# Reading an interface: a minibinder against a STAS/SEC14 domain

Our target was a STAS/SEC14 domain-containing protein from Rhodospirillales, or possibly one domain of it: MLEIQPESRGDFLSVCAIGKLTDRDYRKFGPQLDRLVAEHGRVRALIDMTEFEGWTARAAWMDFILGIRHWNDFERCALIGDRSWERASAAAINALSESNIRFFTANQRREAWIWTHEKEAH

Our starting point was a minibinder of 91 residues: SEEEKEEARMELAFQLVGTMAVAAVKGKSKREILNAVAKTIEAFAEAHPDKKKELKKAAKEFKKEVDEAPDDDEKLQKAFEKVFEKLWEIL

Structure prediction before any mutation:
């Protein structure tokens, strides 16, 4: 399930990925993201994956296509996982540390919130 | 064991998330990202010696399907879904 959280407002989008994600989850979420991008240009996202339990094959493809569609549409995107995920994804975490996508652990949820809401002049 | 299988599947899923995210941020094409997915599966295979041969074979077959696919998203989707399901079966 991809649940948009009630703290989502304006250009900020908070999402929880819960359980095994299906193509139905992405068919519901995709248009909502498309609308926010159309309204705000670029969005700031916090995606909590601490309860994520994987994808169906079609859901993984849909996530990939959604990522390509919106590759330049995120001002900041925080991915939150648990410590076991951090160790399993160490190479990806290192590659993402200097980008507009950052990986955080559950212990760093406050840091992820702060980073997604930073309003630095560019 | 069943617990080890679930851990390996989740480890692979998160490595694929990272690969696709990095490639997307760098503006890589769909084909370039799918070739990076194949390389991630090969690296994952090195960490799993009991499944290494099967995982490497799946990655090579996937890369070949991606390289030979025309400009056809449907064929690329089928290739991706096929390798994803096969990896779950191997693990």
């Amino acid at each position: 399930m991809l649940e948009i959280q009630p703290e989502s407002r304006g250009d900020f989008l908070s999402v929880c990925a819960i359980g095994k994600l299906t193509d139905r989850d992405y068919r519901k979420f995709g248009p909502q993201l498309d609308r926010l991008v159309a309204e705000h240009g670029r969005v700031r996202a916090l995606i909590d994956m601490t309860e994520f339990e994987g994808w169906t094959a079609r859901a993984a493809w849909m996530d990939f296509i959604l990522g390509i569609r919106h590759w330049n549409d995120f001002e900041r995107c925080a991915l939150i996982g648990d410590r076991s995920w951090e160790r399993a994804s160490a190479a990806a975490i290192n590659a993402l540390s200097e980008s507009n996508i950052r990986f955080f652990t559950a212990n760093q949820r406050r840091e992820a919130w702060i980073w997604t809401h930073e309003k630095e002049a560019h | 064991s069943e617990e080890e299988k679930e851990e390996a599947r989740m480890e692979l899923a998160f490595q694929l998330v990272g690969t696709m995210a990095v490639a997307a941020v760098k503006g890589k094409s769909k084909r370039e990202i799918l070739n990076a997915v194949a390389k991630t599966i090969e690296a994952f295979a090195e960490a799993h010696p009991d499944k290494k041969k099967e995982l490497k074979k799946a990655a090579k077959e996937f890369k070949k399907e991606v390289d030979e696919a025309p400009d056809d998203d449907e064929k690329l989707q089928k290739a991706f879904e096929k390798v994803f399901e096969k990896l779950w079966e191997i693990l």

Let's begin with the site. Binder helix 1 lay across a largely hydrophobic target surface that included F52, W55, F64 and W85. Helix 2 reached target W61, F64, I65 and I68, while helix 4 ran along the target stretch from W55 to W61.

All structures and binding outcomes here were predicted by a model, and none was measured. A script chose the substitutions and made each variant from the best design so far, which we'll call the parent. Substitutions always refer to the binder.

## 1. E81Q

On helix 4, binder E81 rested against target A57 and formed a salt bridge with target R58. With glutamine there, the variant scored below the parent and was dropped.

The model could not place it reliably, so there were no new contacts to inspect. Glutamine has roughly the shape of glutamate without the charge, which suggests that the salt bridge mattered.

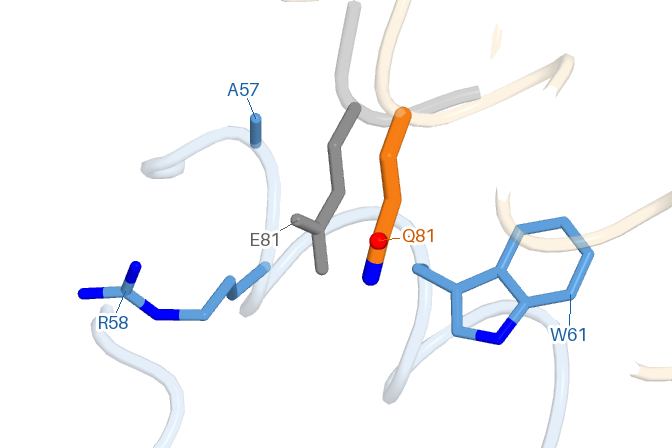
E81Q beside target A57, R58 and W61, with the old side chain in gray, the new one in orange and target residues in blue. Dashes in these pictures mark polar contacts in a single prediction; some don't hold up in repeat predictions, and the text doesn't count them.

## 2. L76V+F84N

Binder L76 only grazed target W61, whereas binder F84 lay against target W55, T56, A57 and A60. The calculation disfavored the pair, and the parent stayed.

Again, no dependable binding arrangement emerged. Trading a well-packed ring for a small polar amide was the likelier cause, although the two substitutions were not separated.

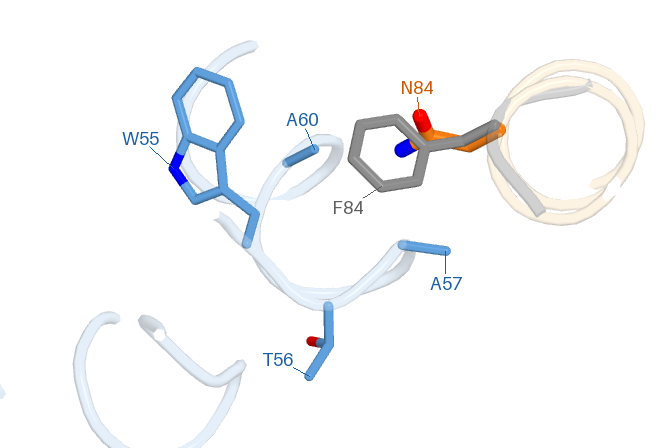
F84N, overlaid on the parent's pose, with target W55, T56, A57 and A60.

## 3. F84Y

Here binder F84, the ring that met target W55, T56, A57 and A60, gained a hydroxyl group. Predicted binding was far stronger, and this variant became the parent.

Binder Y84 still touched target T56, A57 and A60, and it made a hydrogen bond to the backbone of target W55. Elsewhere, binder E11 lost contact with target A88. Tyrosine probably helped by adding a directional anchor while preserving most of the ring's packing.

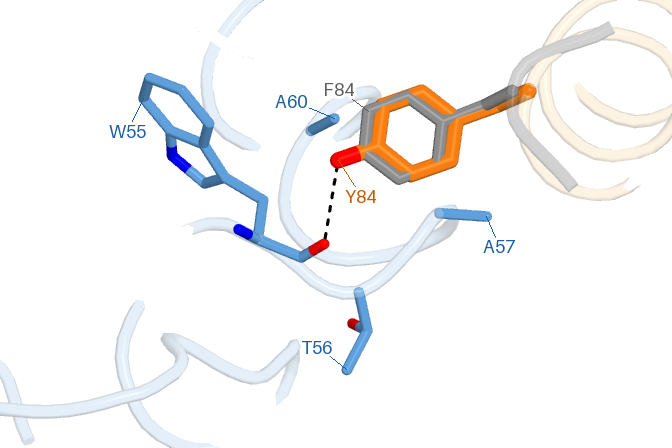
F84Y among target W55, T56, A57 and A60.

## 4. G18T+E81W

Binder G18, on helix 1, had no steady partner, while binder E81 touched target A57 and paired with target R58. By the model, the variant was less likely to bind, so it was set aside.

Binder T18 reached target I93, and helix 1 picked up other contacts too. Binder W81 still lay against target A57 and R58, but without the salt bridge. As with E81Q, the missing charge was a plausible cause, though the threonine may have contributed.

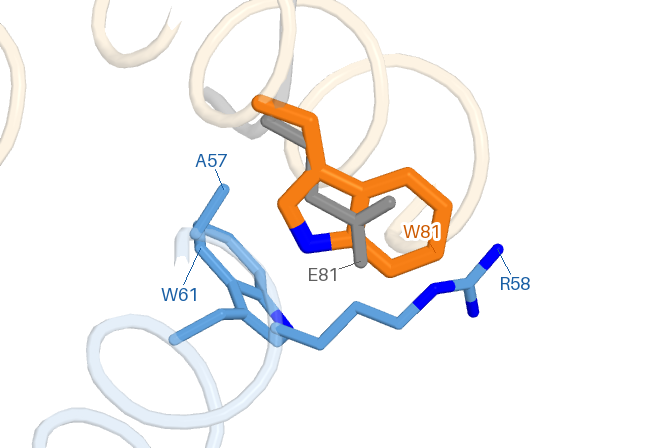
E81W near target A57, R58 and W61.

## 5. M10I+K30L

Binder M10 sat against target F52, E53, G54 and W85, and binder K30, on helix 2, against target F64 and I68. This variant scored above the parent, and both substitutions were carried forward.

The binder shifted. Its I10 kept the methionine's partners and added target R83, while its L30 met target W61. Binder E7 formed a salt bridge with target R83, and binder E11 reached target W85. In exchange, binder I33 and L34 lost contacts, and binder E6 approached the like-charged target E53. Better seating of helix 1 may have outweighed those costs, but we cannot credit either substitution alone.

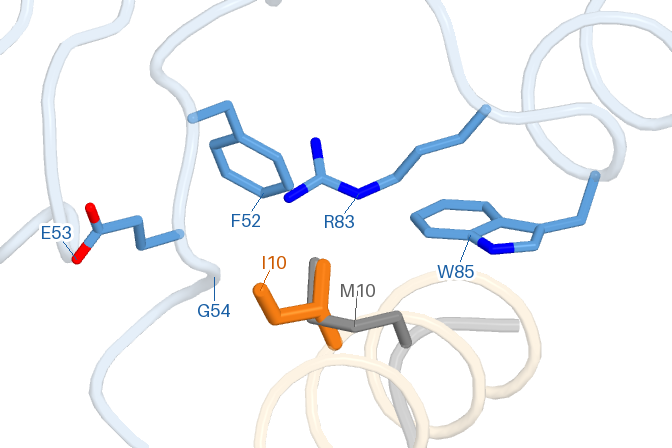
M10I with target F52, E53, G54, R83 and W85.

## 6. A13E+L30W

Binder A13 touched target W55, and binder L30 touched target W61. Replacing both made predicted binding much weaker, and the parent was retained.

Binder E13 hydrogen-bonded to the backbone of target W55, and binder W30 spread over target W61, F64, I65 and I68. But notice the losses: binder E7 gave up its salt bridge, and binder I10 left target G54 and R83. A bulky ring may have displaced the binder, or a partly buried charge may have been costly.

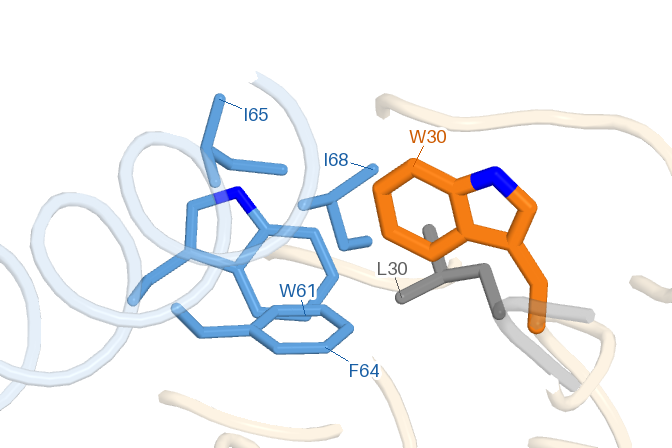
L30W with target W61, F64, I65 and I68, the parent overlaid on the variant's pose.

## 7. V17P

Within helix 1, binder V17 nestled against target W55, A60 and F64. Proline was strongly disfavored by the calculation and was not kept.

Binder P17 merely brushed target W55 and D63, and the salt bridge from binder E7 to target R83 disappeared. Proline lacks the backbone amide hydrogen that a helix relies on, so it probably distorted the helix as well as giving up hydrophobic packing.

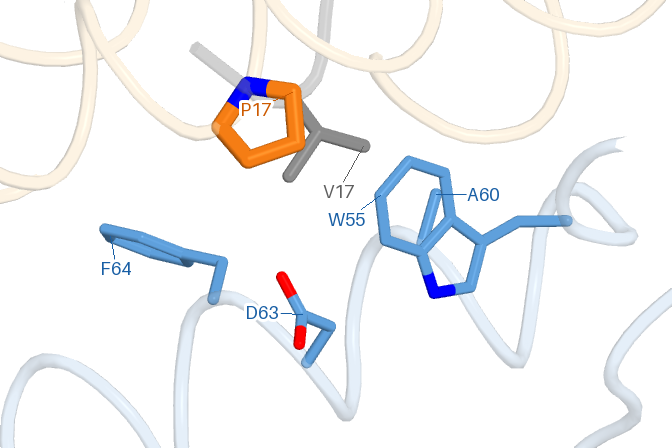
V17P beside target W55, A60, D63 and F64.

## 8. F14V+L30I

Binder F14 had a broad footprint across target M49, F52, W55, W85, E86 and S89, and binder L30 leaned on target W61. The variant scored below the parent, which stayed in place.

Binder V14 reached only target W85, A88 and S89, and binder I30 scarcely met target W61. Binder E7 and I10 both lost hold of target R83. Either substitution could have loosened the fit, and this variant alone could not tell us which.

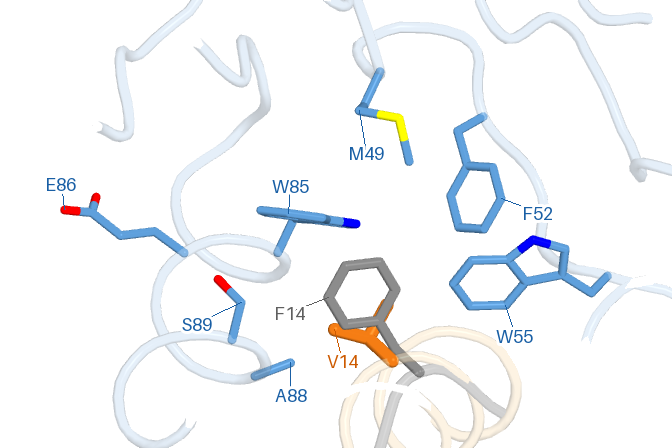
F14V amid target M49, F52, W55, W85, E86, A88 and S89.

## 9. A13V+Q77H

Binder A13 lay against target W55, while binder Q77 both touched and hydrogen-bonded to target W61. The model judged the variant far less likely to bind, and it was discarded.

The binder sat differently, with its V13 on target A60 and W61 and its H77 on target I68 and R69. Perhaps histidine could not reproduce the geometry of glutamine's hydrogen bond, or perhaps valine crowded its neighbors.

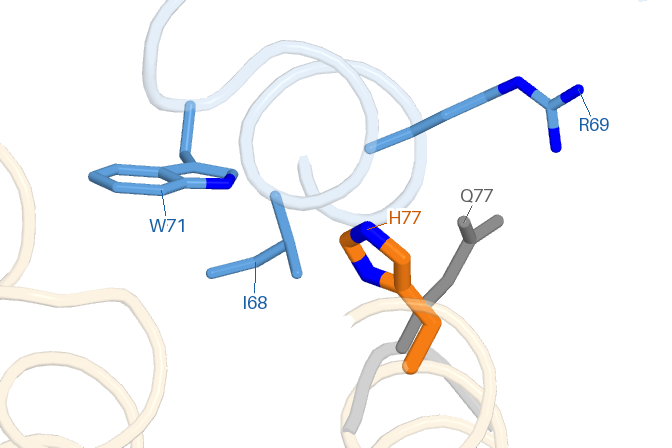
Q77H with target I68, R69 and W71, the parent overlaid on the variant's pose.

## 10. E11T+W88M

Binder E11 contacted target W85, and binder W88 contacted target K20. Predicted binding was about the same, so the parent was kept.

Binder T11 stayed against target W85 and added a hydrogen bond to it. Binder M88 had no steady partner, and binder I10 lost target G54. The gain and losses may have cancelled, or neither position mattered much.

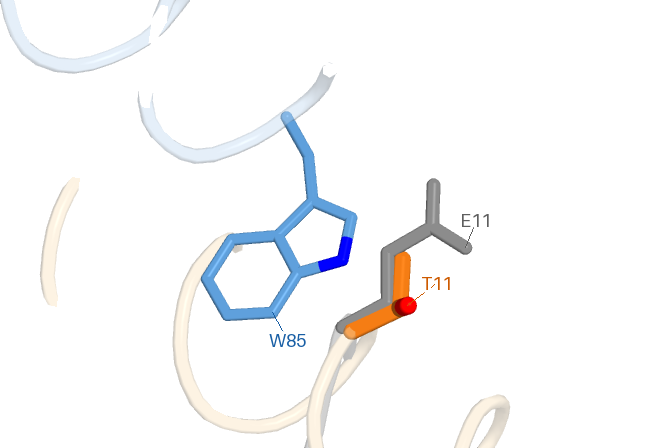
E11T next to target W85.

## 11. K78R

Binder K78 held its positive charge close to that of target R58. With arginine, the variant scored level with the parent and was not adopted.

Binder R78 made no lasting contact with the target. The substitution conserved the charge, and any repulsion it relieved was presumably small.

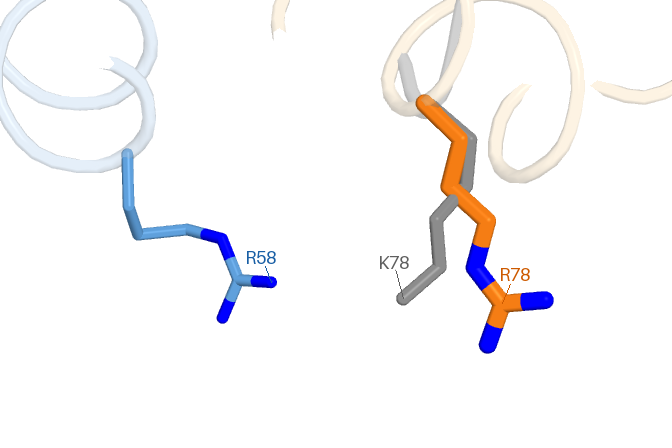
K78R near target R58.

## 12. Y84Q

Binder Y84 hydrogen-bonded to the backbone of target W55 and lay against target W55, T56, A57 and A60. The glutamine variant scored far below the parent, so tyrosine stayed.

The binder adopted another orientation, in which its Q84 hydrogen-bonded to target W61 and touched target I65. Apparently a polar group was not enough at this position. The rigid ring probably both covered the surface and aimed the hydroxyl.

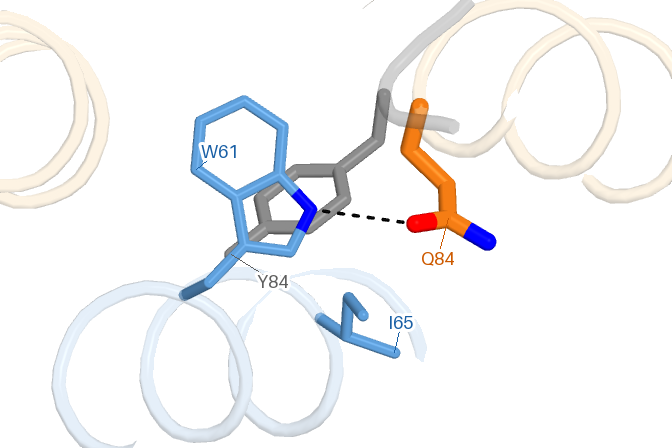
Y84Q with target W61 and I65, the parent overlaid on the variant's pose.

## 13. A21K

On helix 1, binder A21 touched only target W71. Lysine was favored by the calculation, and the variant became the new parent.

Binder K21 kept that contact, extended along target F64 and I68, and formed a salt bridge with target D63. Think of lysine as a hydrocarbon stalk with a charged tip. That combination seemed to suit a hydrophobic patch with an acid beside it.

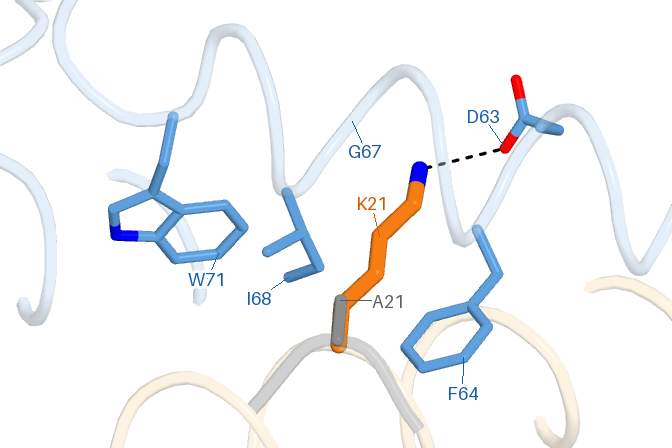
A21K among target D63, F64, G67, I68 and W71.

## 14. A24E+Y84W

Binder A24 faced target F64 and I68. Binder Y84 covered target W55, T56, A57 and A60 and supplied the backbone hydrogen bond. Predicted binding fell sharply, and neither substitution was kept.

In a rearranged complex, binder E24 met target W71, while binder W84 lay on target W61, F64 and I65 and hydrogen-bonded to the backbone of that W61. Tryptophan may not have fitted tyrosine's place, or glutamate may have been unwelcome against a hydrophobic surface. The pair left both explanations open.

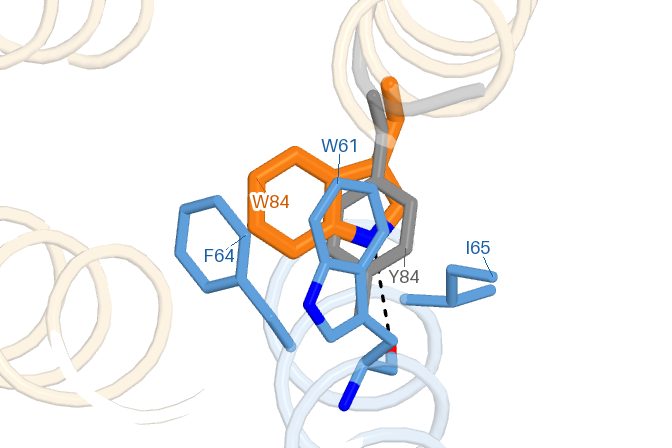
Y84W with target W61, F64 and I65, the parent overlaid on the variant's pose.

## 15. F14V

Binder F14, still spanning target M49, F52, W55, W85, E86 and S89, was now replaced on its own. By the model, the variant was about as likely to bind as the parent, which was retained.

Binder V14 touched only target W55 and W85, and binder I10 lost target R83. The ring's broad footprint was therefore a poor guide to its importance. This points toward L30I, or the combination, as the trouble in variant 8, although the parent had since gained A21K.

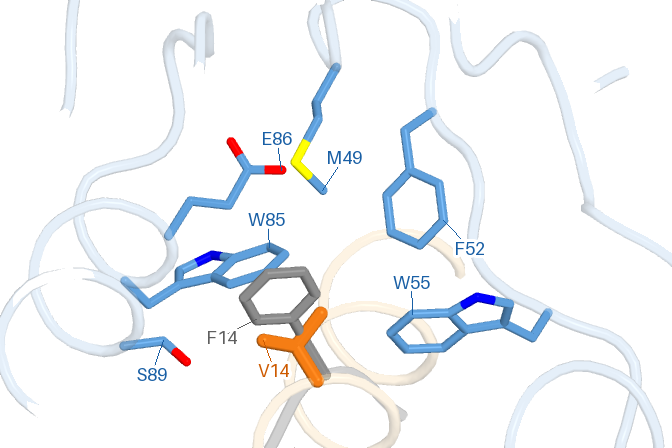
F14V with target M49, F52, W55, W85, E86 and S89.

## 16. A13V

Binder A13 presented its methyl group to target W55. The calculation had no real preference between alanine and valine, and the parent stood.

Binder V13 also rested on target W55, while binder I10 lost target G54. There seemed to be room for a slightly larger side chain. That makes Q77H the likelier cause in variant 9, with the same caution about a changed parent.

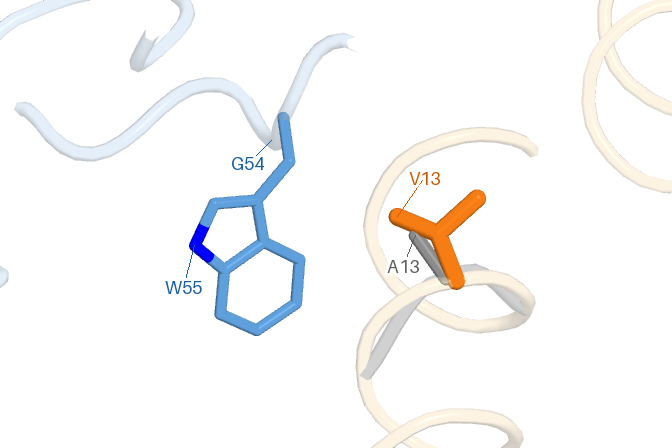
A13V beside target G54 and W55.

## What this target wants from a binder

The best design was variant 13, which carried M10I+A21K+K30L+F84Y. It scored far above the starting design, and its interface was predicted with confidence.

Its sequence was: SEEEKEEARIELAFQLVGTMKVAAVKGKSLREILNAVAKTIEAFAEAHPDKKKELKKAAKEFKKEVDEAPDDDEKLQKAFEKVYEKLWEIL

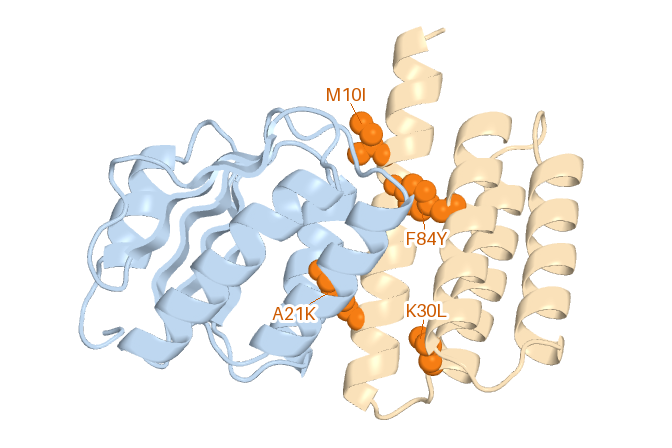
The whole final complex, with the target in pale blue, the binder in pale orange and the side chains changed from the start as orange spheres.

So what should we take away? On binder helix 4, the predictions favored tyrosine at 84 above all, with its ring against the target and a hydrogen bond to the backbone of target W55. They also favored an acid at binder 81, opposite target R58, and, less directly, glutamine at binder 77 to hydrogen-bond with target W61.

On binder helix 1, they favored keeping the hydrophobic valine at 17 and placing lysine at 21, where it crossed target F64 and I68 and paired with target D63. Isoleucine at binder 10 and leucine at binder 30 were favored as a pair. Binder positions 11, 13, 14, 78 and 88 each tolerated a substitution without benefit.

The predictions argued against proline at binder 17, removing the charge at 81, or giving up tyrosine at 84. Acids at binder 13 or 24 and tryptophan or isoleucine at 30 were suspect too, though each was tried only in a pair. Extra contacts alone did not ensure stronger predicted binding. The clearest predicted gains came from side chains that packed against this hydrophobic surface while also reaching a specific polar partner.